# Single-residue edits to a minibinder against a DUF4188 domain-containing protein

The target is a DUF4188 domain-containing protein from Pseudonocardiaceae.

Target sequence: MAEVVPGRMTHQHDGELVVFLIGMTINKPWRPDLWWPAFRAMPKMLRELSDIEDSGLLGHRLMLEGRHPTLVQYWDSLEKLYAYASERDAEHLPAWRAFNRRAHRAGDAVGIWHETYVSTYAETVYVNTPEMGLGKFTGLTELNRTQPLSPTEAE

Starting binder sequence: QEVKDITIEEIINNDSQFEQFLQELFYILEEADNKPDIIYKIKATIYDLDDKGDLIRITFNIVVEDYELDSEITIENLDQ

This is the structural model for those sequences.
């Protein structure tokens, strides 16, 4: 269980920030023979990234919308993300190829999707939370007490 | 060896239980994939069928093996 970090905190990151969402939909959950192979490949894709020096990946987390697993990835460079994504069928990225191949073989039992967002700036606030979100991967620092609260804390 | 199970009824009718099952399984797999020099084999074995032979439960077995394999799903008759 993650320990609560007391106080008003914000993330620490200079430069470009990119949020990349990549996920699968489990459209026929009663067919584990069809969705399990693709689901199994998702952790392996993350391991492949950890083996790349200076990949640009700051961190990831799993989010689920019911039966739809989504990896939320934080990147420090759009160029590095595109270099990785353009090589996803390359011979040096076997888990990427396996994920795509297994999802394709599953037909309409499994969908795949991704979204890329390039941030022009980021404002984050964590009040008495464990390390979470972007702050988990960048580190945290205290917010200035004289600065206004974020819009999410209004009212 | 870790065993995770869930029923088909829970999968179809309770998104929260299925979501929790997937989350726990993902973290187990992520931890296993990060361990050097250890090869994990995941075998899904379906142990429970009803009187009509319909599947009612899925069980995943995670087994440490000397060789690398993709995951497998097997349906077994309970009367054997």

All structures and outcomes here are computed predictions rather than measurements, and real binding may differ.

## Round 1: E30D

The starting design is the first template, and an edit is carried forward only if it improves on the current template. E30D shortens an acidic side chain in binder helix 1, whose contacts are unknown because the starting design cannot be placed reliably on the target. In simulations of the complex, the variant is predicted to bind less favorably than the template. Its placement is also uncertain, so no contact explains the loss.

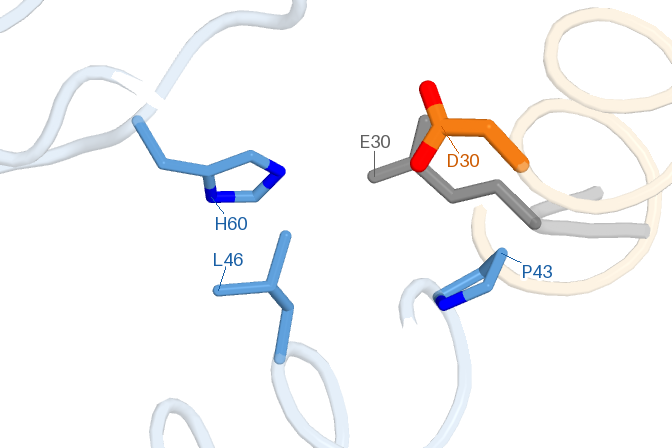
E30D, with the old side chain in gray, the new one in orange and target residues P43, L46 and H60 in blue. In every panel, a dashed line is a polar contact in that particular model; the text follows the consensus of the predictions, so the two can differ.

## Round 2: I11W

I11W puts a bulky indole in binder strand 1, where the isoleucine has no assignable contacts. This form is predicted to grip the target less tightly. It still lacks a dependable binding mode, leaving the cause open.

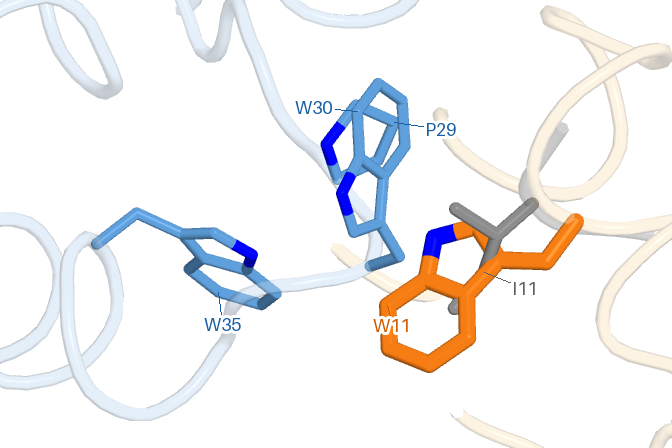
I11W with target residues P29, W30 and W35.

## Round 3: L29F

L29F replaces a helix 1 leucine, whose partners are undefined, with an aromatic ring. The variant is expected to bind about as tightly as the template. F29 is modelled against target W36, F39, R40 and P43, a largely nonpolar surface that plausibly suits the ring, but no advantage follows and the edit is not kept.

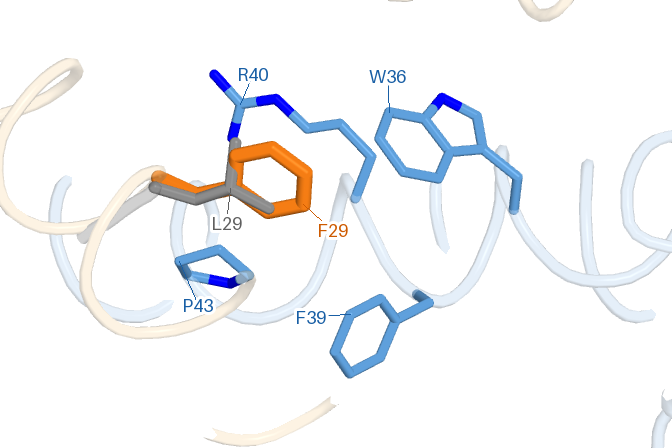
L29F with target residues W36, F39, R40 and P43.

## Round 4: L22Y

L22Y exchanges another helix 1 leucine of unknown contacts for a larger ring bearing a hydroxyl. With L22Y in place, the modelled binder appears to underperform the template. Neither design docks convincingly, so the effects of size and polarity cannot be told apart.

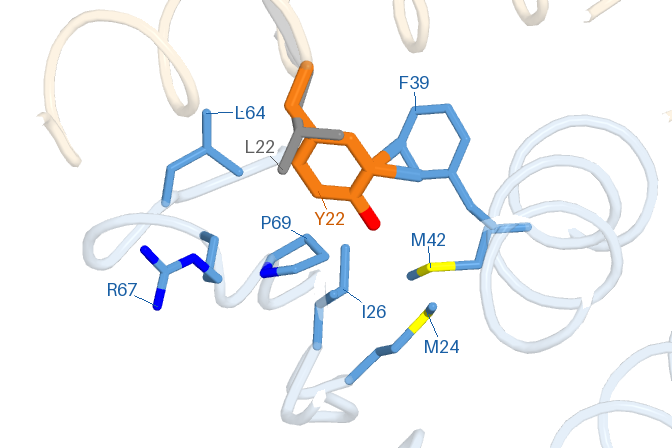
L22Y among target residues including I26, F39, M42, L64 and P69.

## Round 5: F26L

F26L trades a helix 1 ring with no established partners for a smaller aliphatic group. In the modelled complex, the variant binds about as favorably as the template. Its position on the target remains unresolved, and F26 stays.

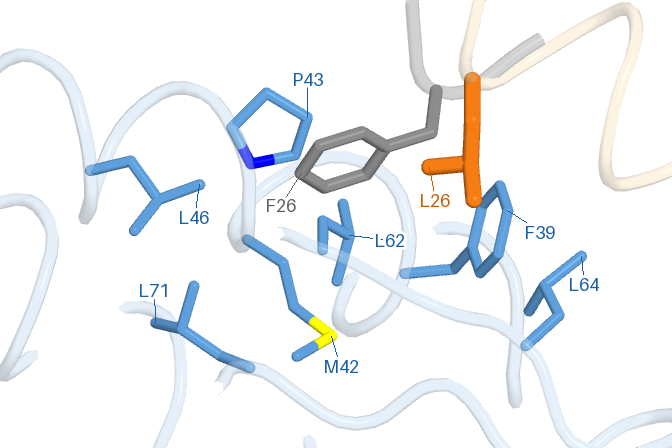
F26L among target residues including F39, M42, L46, L62 and L71.

## Round 6: N34E

N34E turns a neutral amide in helix 1, again without defined contacts, into a longer acid. This form is computed to hold the target less tightly. No reliable structure emerges to show why, and the starting design remains the template.

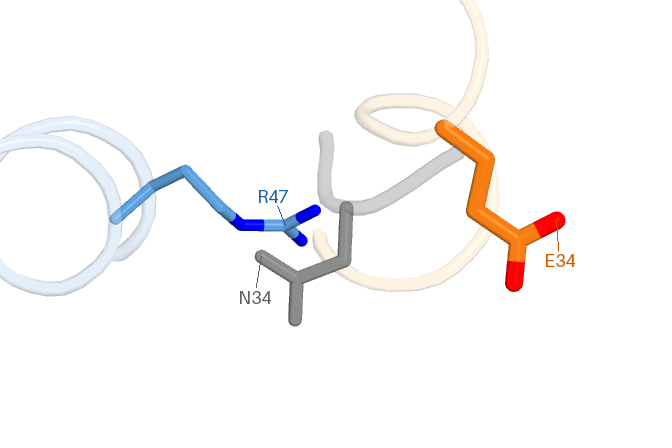
N34E with target residue R47.

## Round 7: D48M

D48M replaces an aspartate in binder strand 2, whose contacts cannot be assigned, with a flexible nonpolar side chain. The variant is predicted to bind far more tightly than the template.

The binder now takes a defined position, with M48 resting on P29 and W30 in a target loop. These proline and tryptophan rings offer little to offset the cost of stripping water from a carboxylate, which probably explains why a hydrophobic residue fits better. D48M is carried forward.

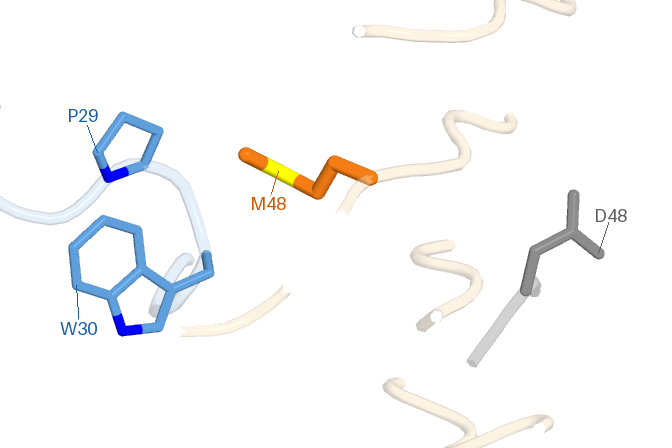
D48M with target residues P29 and W30, the earlier binder superimposed on the new pose.

## Round 8: Y67N

Y67N alters a binder loop residue that lies against target R47 and hydrogen bonds to it through the backbone. With asparagine in place, the binder is predicted to match the template. N67 makes its backbone hydrogen bond to target K44 instead, and binder D33 gains a salt bridge with that lysine. These polar contacts may compensate for the missing ring, but the edit is not adopted.

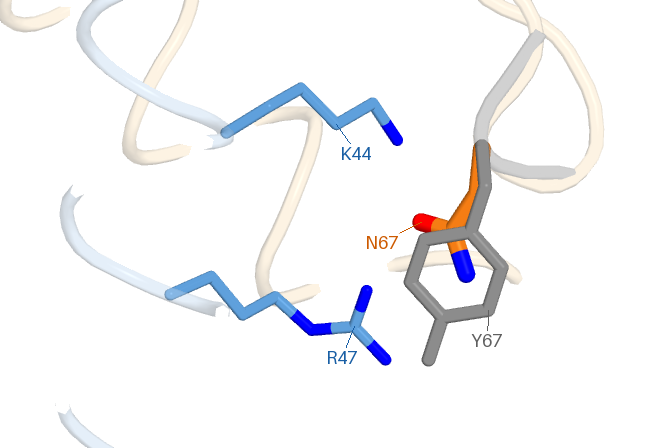
Y67N with target residues K44 and R47, the earlier binder superimposed on the new pose.

## Round 9: Y67Q

Y67Q substitutes a longer amide for the same tyrosine beside target R47. In simulations, the variant is predicted to bind about as favorably as the template. Q67 only grazes target K44 and R47, suggesting that the tyrosine's contacts contribute little overall.

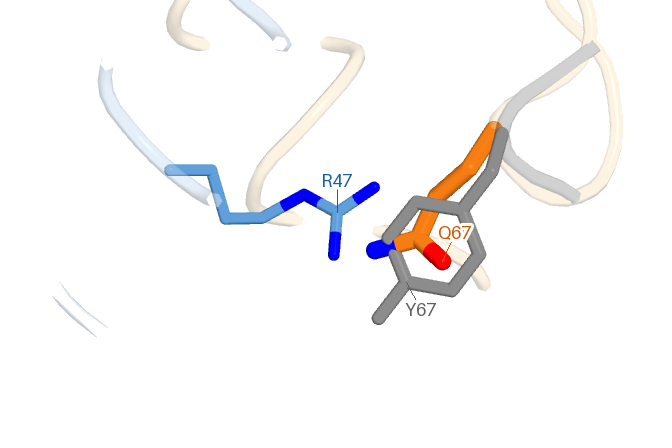
Y67Q with target residue R47, the earlier binder superimposed on the new pose.

## Round 10: Y67G

Y67G removes the side chain that meets target R47 altogether. This form is expected to grip the target about as tightly as the template. G67 makes only marginal contact with target K44, and binder D33 loses its salt bridge to target R47. Neither the ring nor that bridge seems essential, and the template keeps Y67.

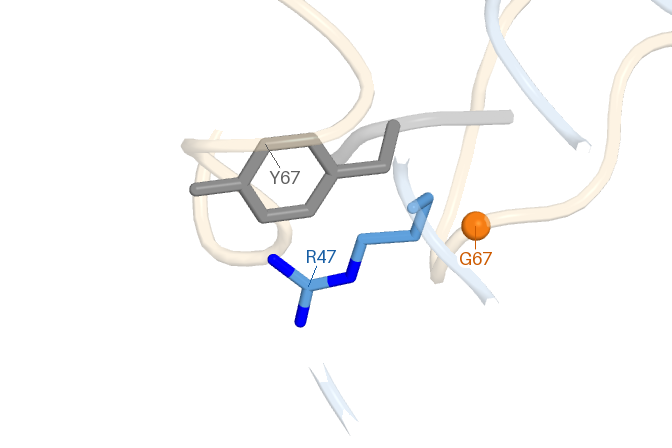
Y67G with target residue R47.

## Round 11: I58D

I58D introduces a charge in binder strand 3, where the isoleucine covers target P32. The variant is computed to bind less tightly than the template and is set aside.

D58 finds no stable partner, and the binder shifts. Binder F60 loses target W35 and W36, binder L29 meets target R40, and binder D33 pairs with target R40 and K44 in place of R47. The new salt bridges apparently cannot replace the lost nonpolar packing.

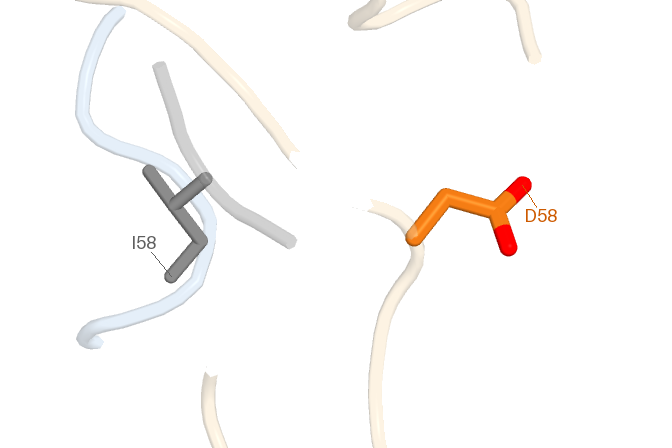
I58D, with the earlier binder superimposed on the new pose and no target residue near enough to draw.

## Round 12: M48V

M48V places a shorter, branched side chain where the methionine contacts target P29 and W30. With valine here, the modelled binder appears to match the template. V48 reaches both residues, so nonpolar character probably matters more than length at this site. M48 is retained.

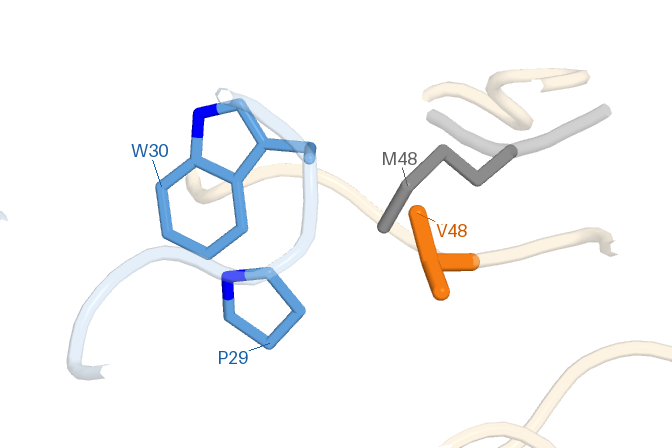
M48V with target residues P29 and W30.

## Round 13: E19V

E19V makes a helix 1 glutamate next to target G66 hydrophobic. In the modelled complex, the variant binds about as favorably as the template, which therefore stays unchanged.

V19 contacts target G66 and R67. Binder D66 takes over from D33 in pairing with target R47, binder L69 gains target W36 and P43, and binder L22 loses target W35. The gains and losses may simply cancel.

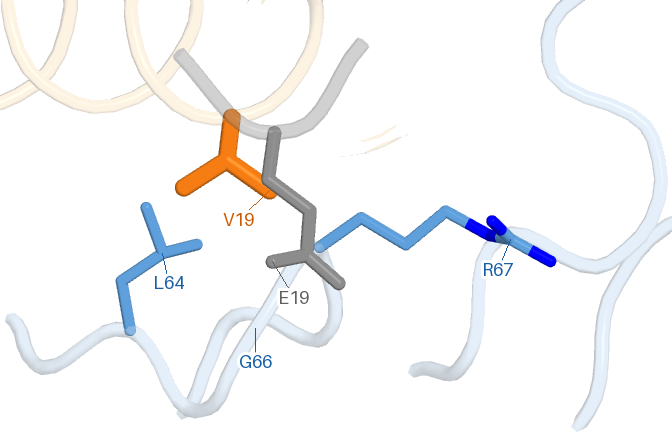
E19V with target residues L64, G66 and R67.

## Round 14: S71F

S71F replaces a serine in binder strand 4 that touches and hydrogen bonds to target W36. This form is predicted to hold the target about as tightly as the template.

F71 still meets W36 but without the hydrogen bond, and the backbone of binder L69 loses its bond to target R40. Binder L25 and Y27 gain contact with target F39 and L62, respectively. Added packing seems to balance the lost hydrogen bonds, and S71 stays.

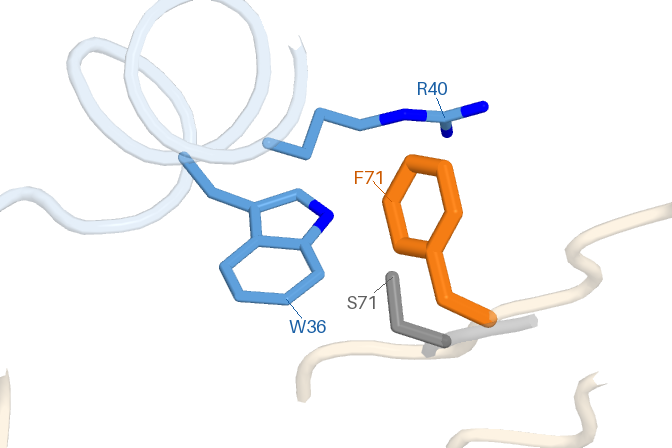
S71F with target residues W36 and R40.

## Round 15: D33L

D33L puts a leucine in helix 1 in place of the aspartate that forms a salt bridge with target R47. The variant is expected to bind more tightly than the template.

L33 lies against target P43 and R47. Binder F26 now reaches target L46, and binder N34 hydrogen bonds to target R47. Leucine likely suits the proline ring and the aliphatic stem of the arginine, while N34 supplies a polar partner. D33L joins D48M in the template.

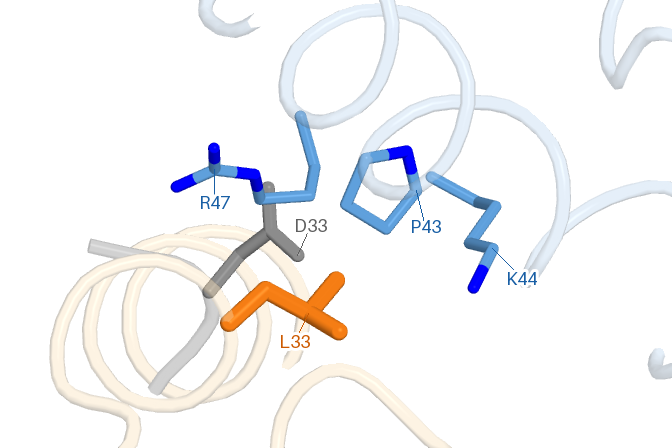
D33L with target residues P43, K44 and R47, the earlier binder superimposed on the new pose.

## Round 16: E19G

E19G deletes a helix 1 side chain that, in the current template, contacts target L64 and G66 and hydrogen bonds to the G66 backbone. With glycine in place, the binder is predicted to outbind the template, and the edit is carried forward.

G19 only brushes target L64, G66 and R67. However, binder D15 gains contact with target G66, binder Y27 hydrogen bonds to the backbone of target L62, and binder F26 gains target H60 while losing F39. Glycine usually destabilizes helices, but here it may let the helix settle closer to the target. Valine also removes the charge and brings no gain, albeit on an earlier template, so small size is the likelier cause.

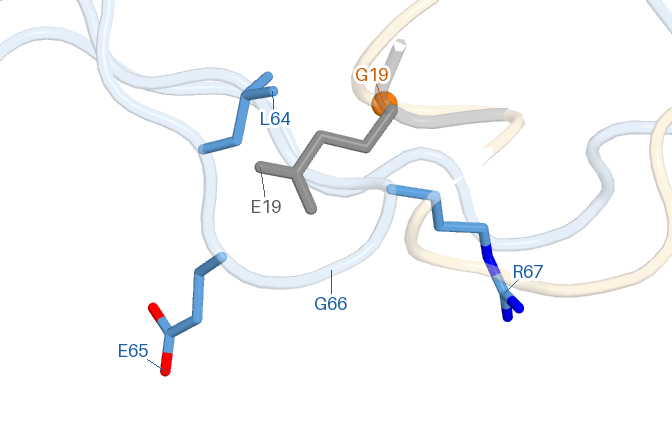
E19G with target residues L64, E65, G66 and R67.

## Round 17: N34V

N34V replaces the helix 1 amide that hydrogen bonds to target R47 with a small hydrophobic group. In simulations of the complex, the variant is predicted to bind about as favorably as the template. V34 has only glancing contact with target R47 and S50, which suggests that the hydrogen bond is dispensable. The edit is not kept.

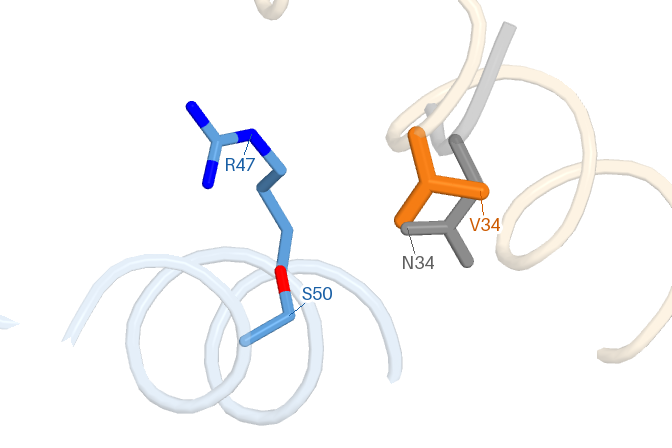
N34V with target residues R47 and S50.

## What the predictions favor against this target

The best design overall combines D48M, D33L and E19G. It has a confidently modelled interface and is predicted to bind far better than the starting design.

Final binder sequence: QEVKDITIEEIINNDSQFGQFLQELFYILEEALNKPDIIYKIKATIYMLDDKGDLIRITFNIVVEDYELDSEITIENLDQ

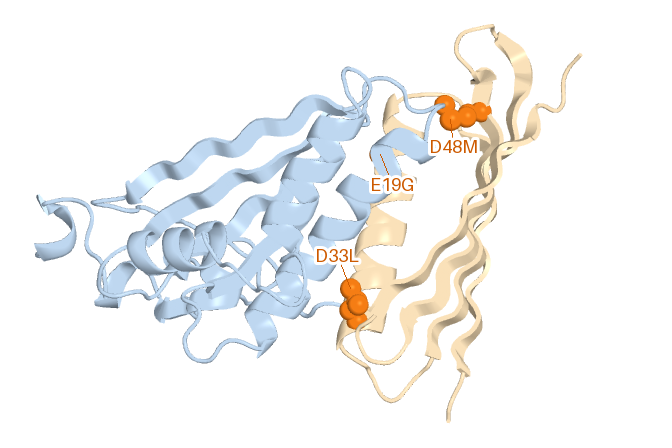
The whole final complex, with the target in pale blue, the binder in pale orange and side chains that differ from the start as orange spheres.

The predictions favor a broad nonpolar face built from both strands and a helix. On the strands, binder position 48 needs a hydrophobic residue against target P29 and W30, with methionine and valine serving about equally. Binder I58 covers target P32, and F60 lies against target P32, W35 and W36. Aspartate is disfavored at both 48 and 58.

Along helix 1, leucine at 33 is preferred to aspartate beside target P43 and R47, even at the cost of a salt bridge. Glycine is the best residue tried at 19, facing target L64, G66 and R67. Binder F18, L22, F26 and L29 supply further nonpolar contact, with L22 against target W35, F39 and P69, and F26 against a patch that includes target M42, L46 and L62.

Polar contacts complete the modelled interface, including binder D15 with target R67, binder E30 with target H60 and binder E68 with target K44. Not every contact is essential, since Y67 tolerates asparagine, glutamine or glycine, S71 tolerates phenylalanine, and N34 tolerates valine. E30D, I11W, L22Y and N34E are best avoided, although they are assessed only in the starting design, where no reliable structure explains their predicted cost.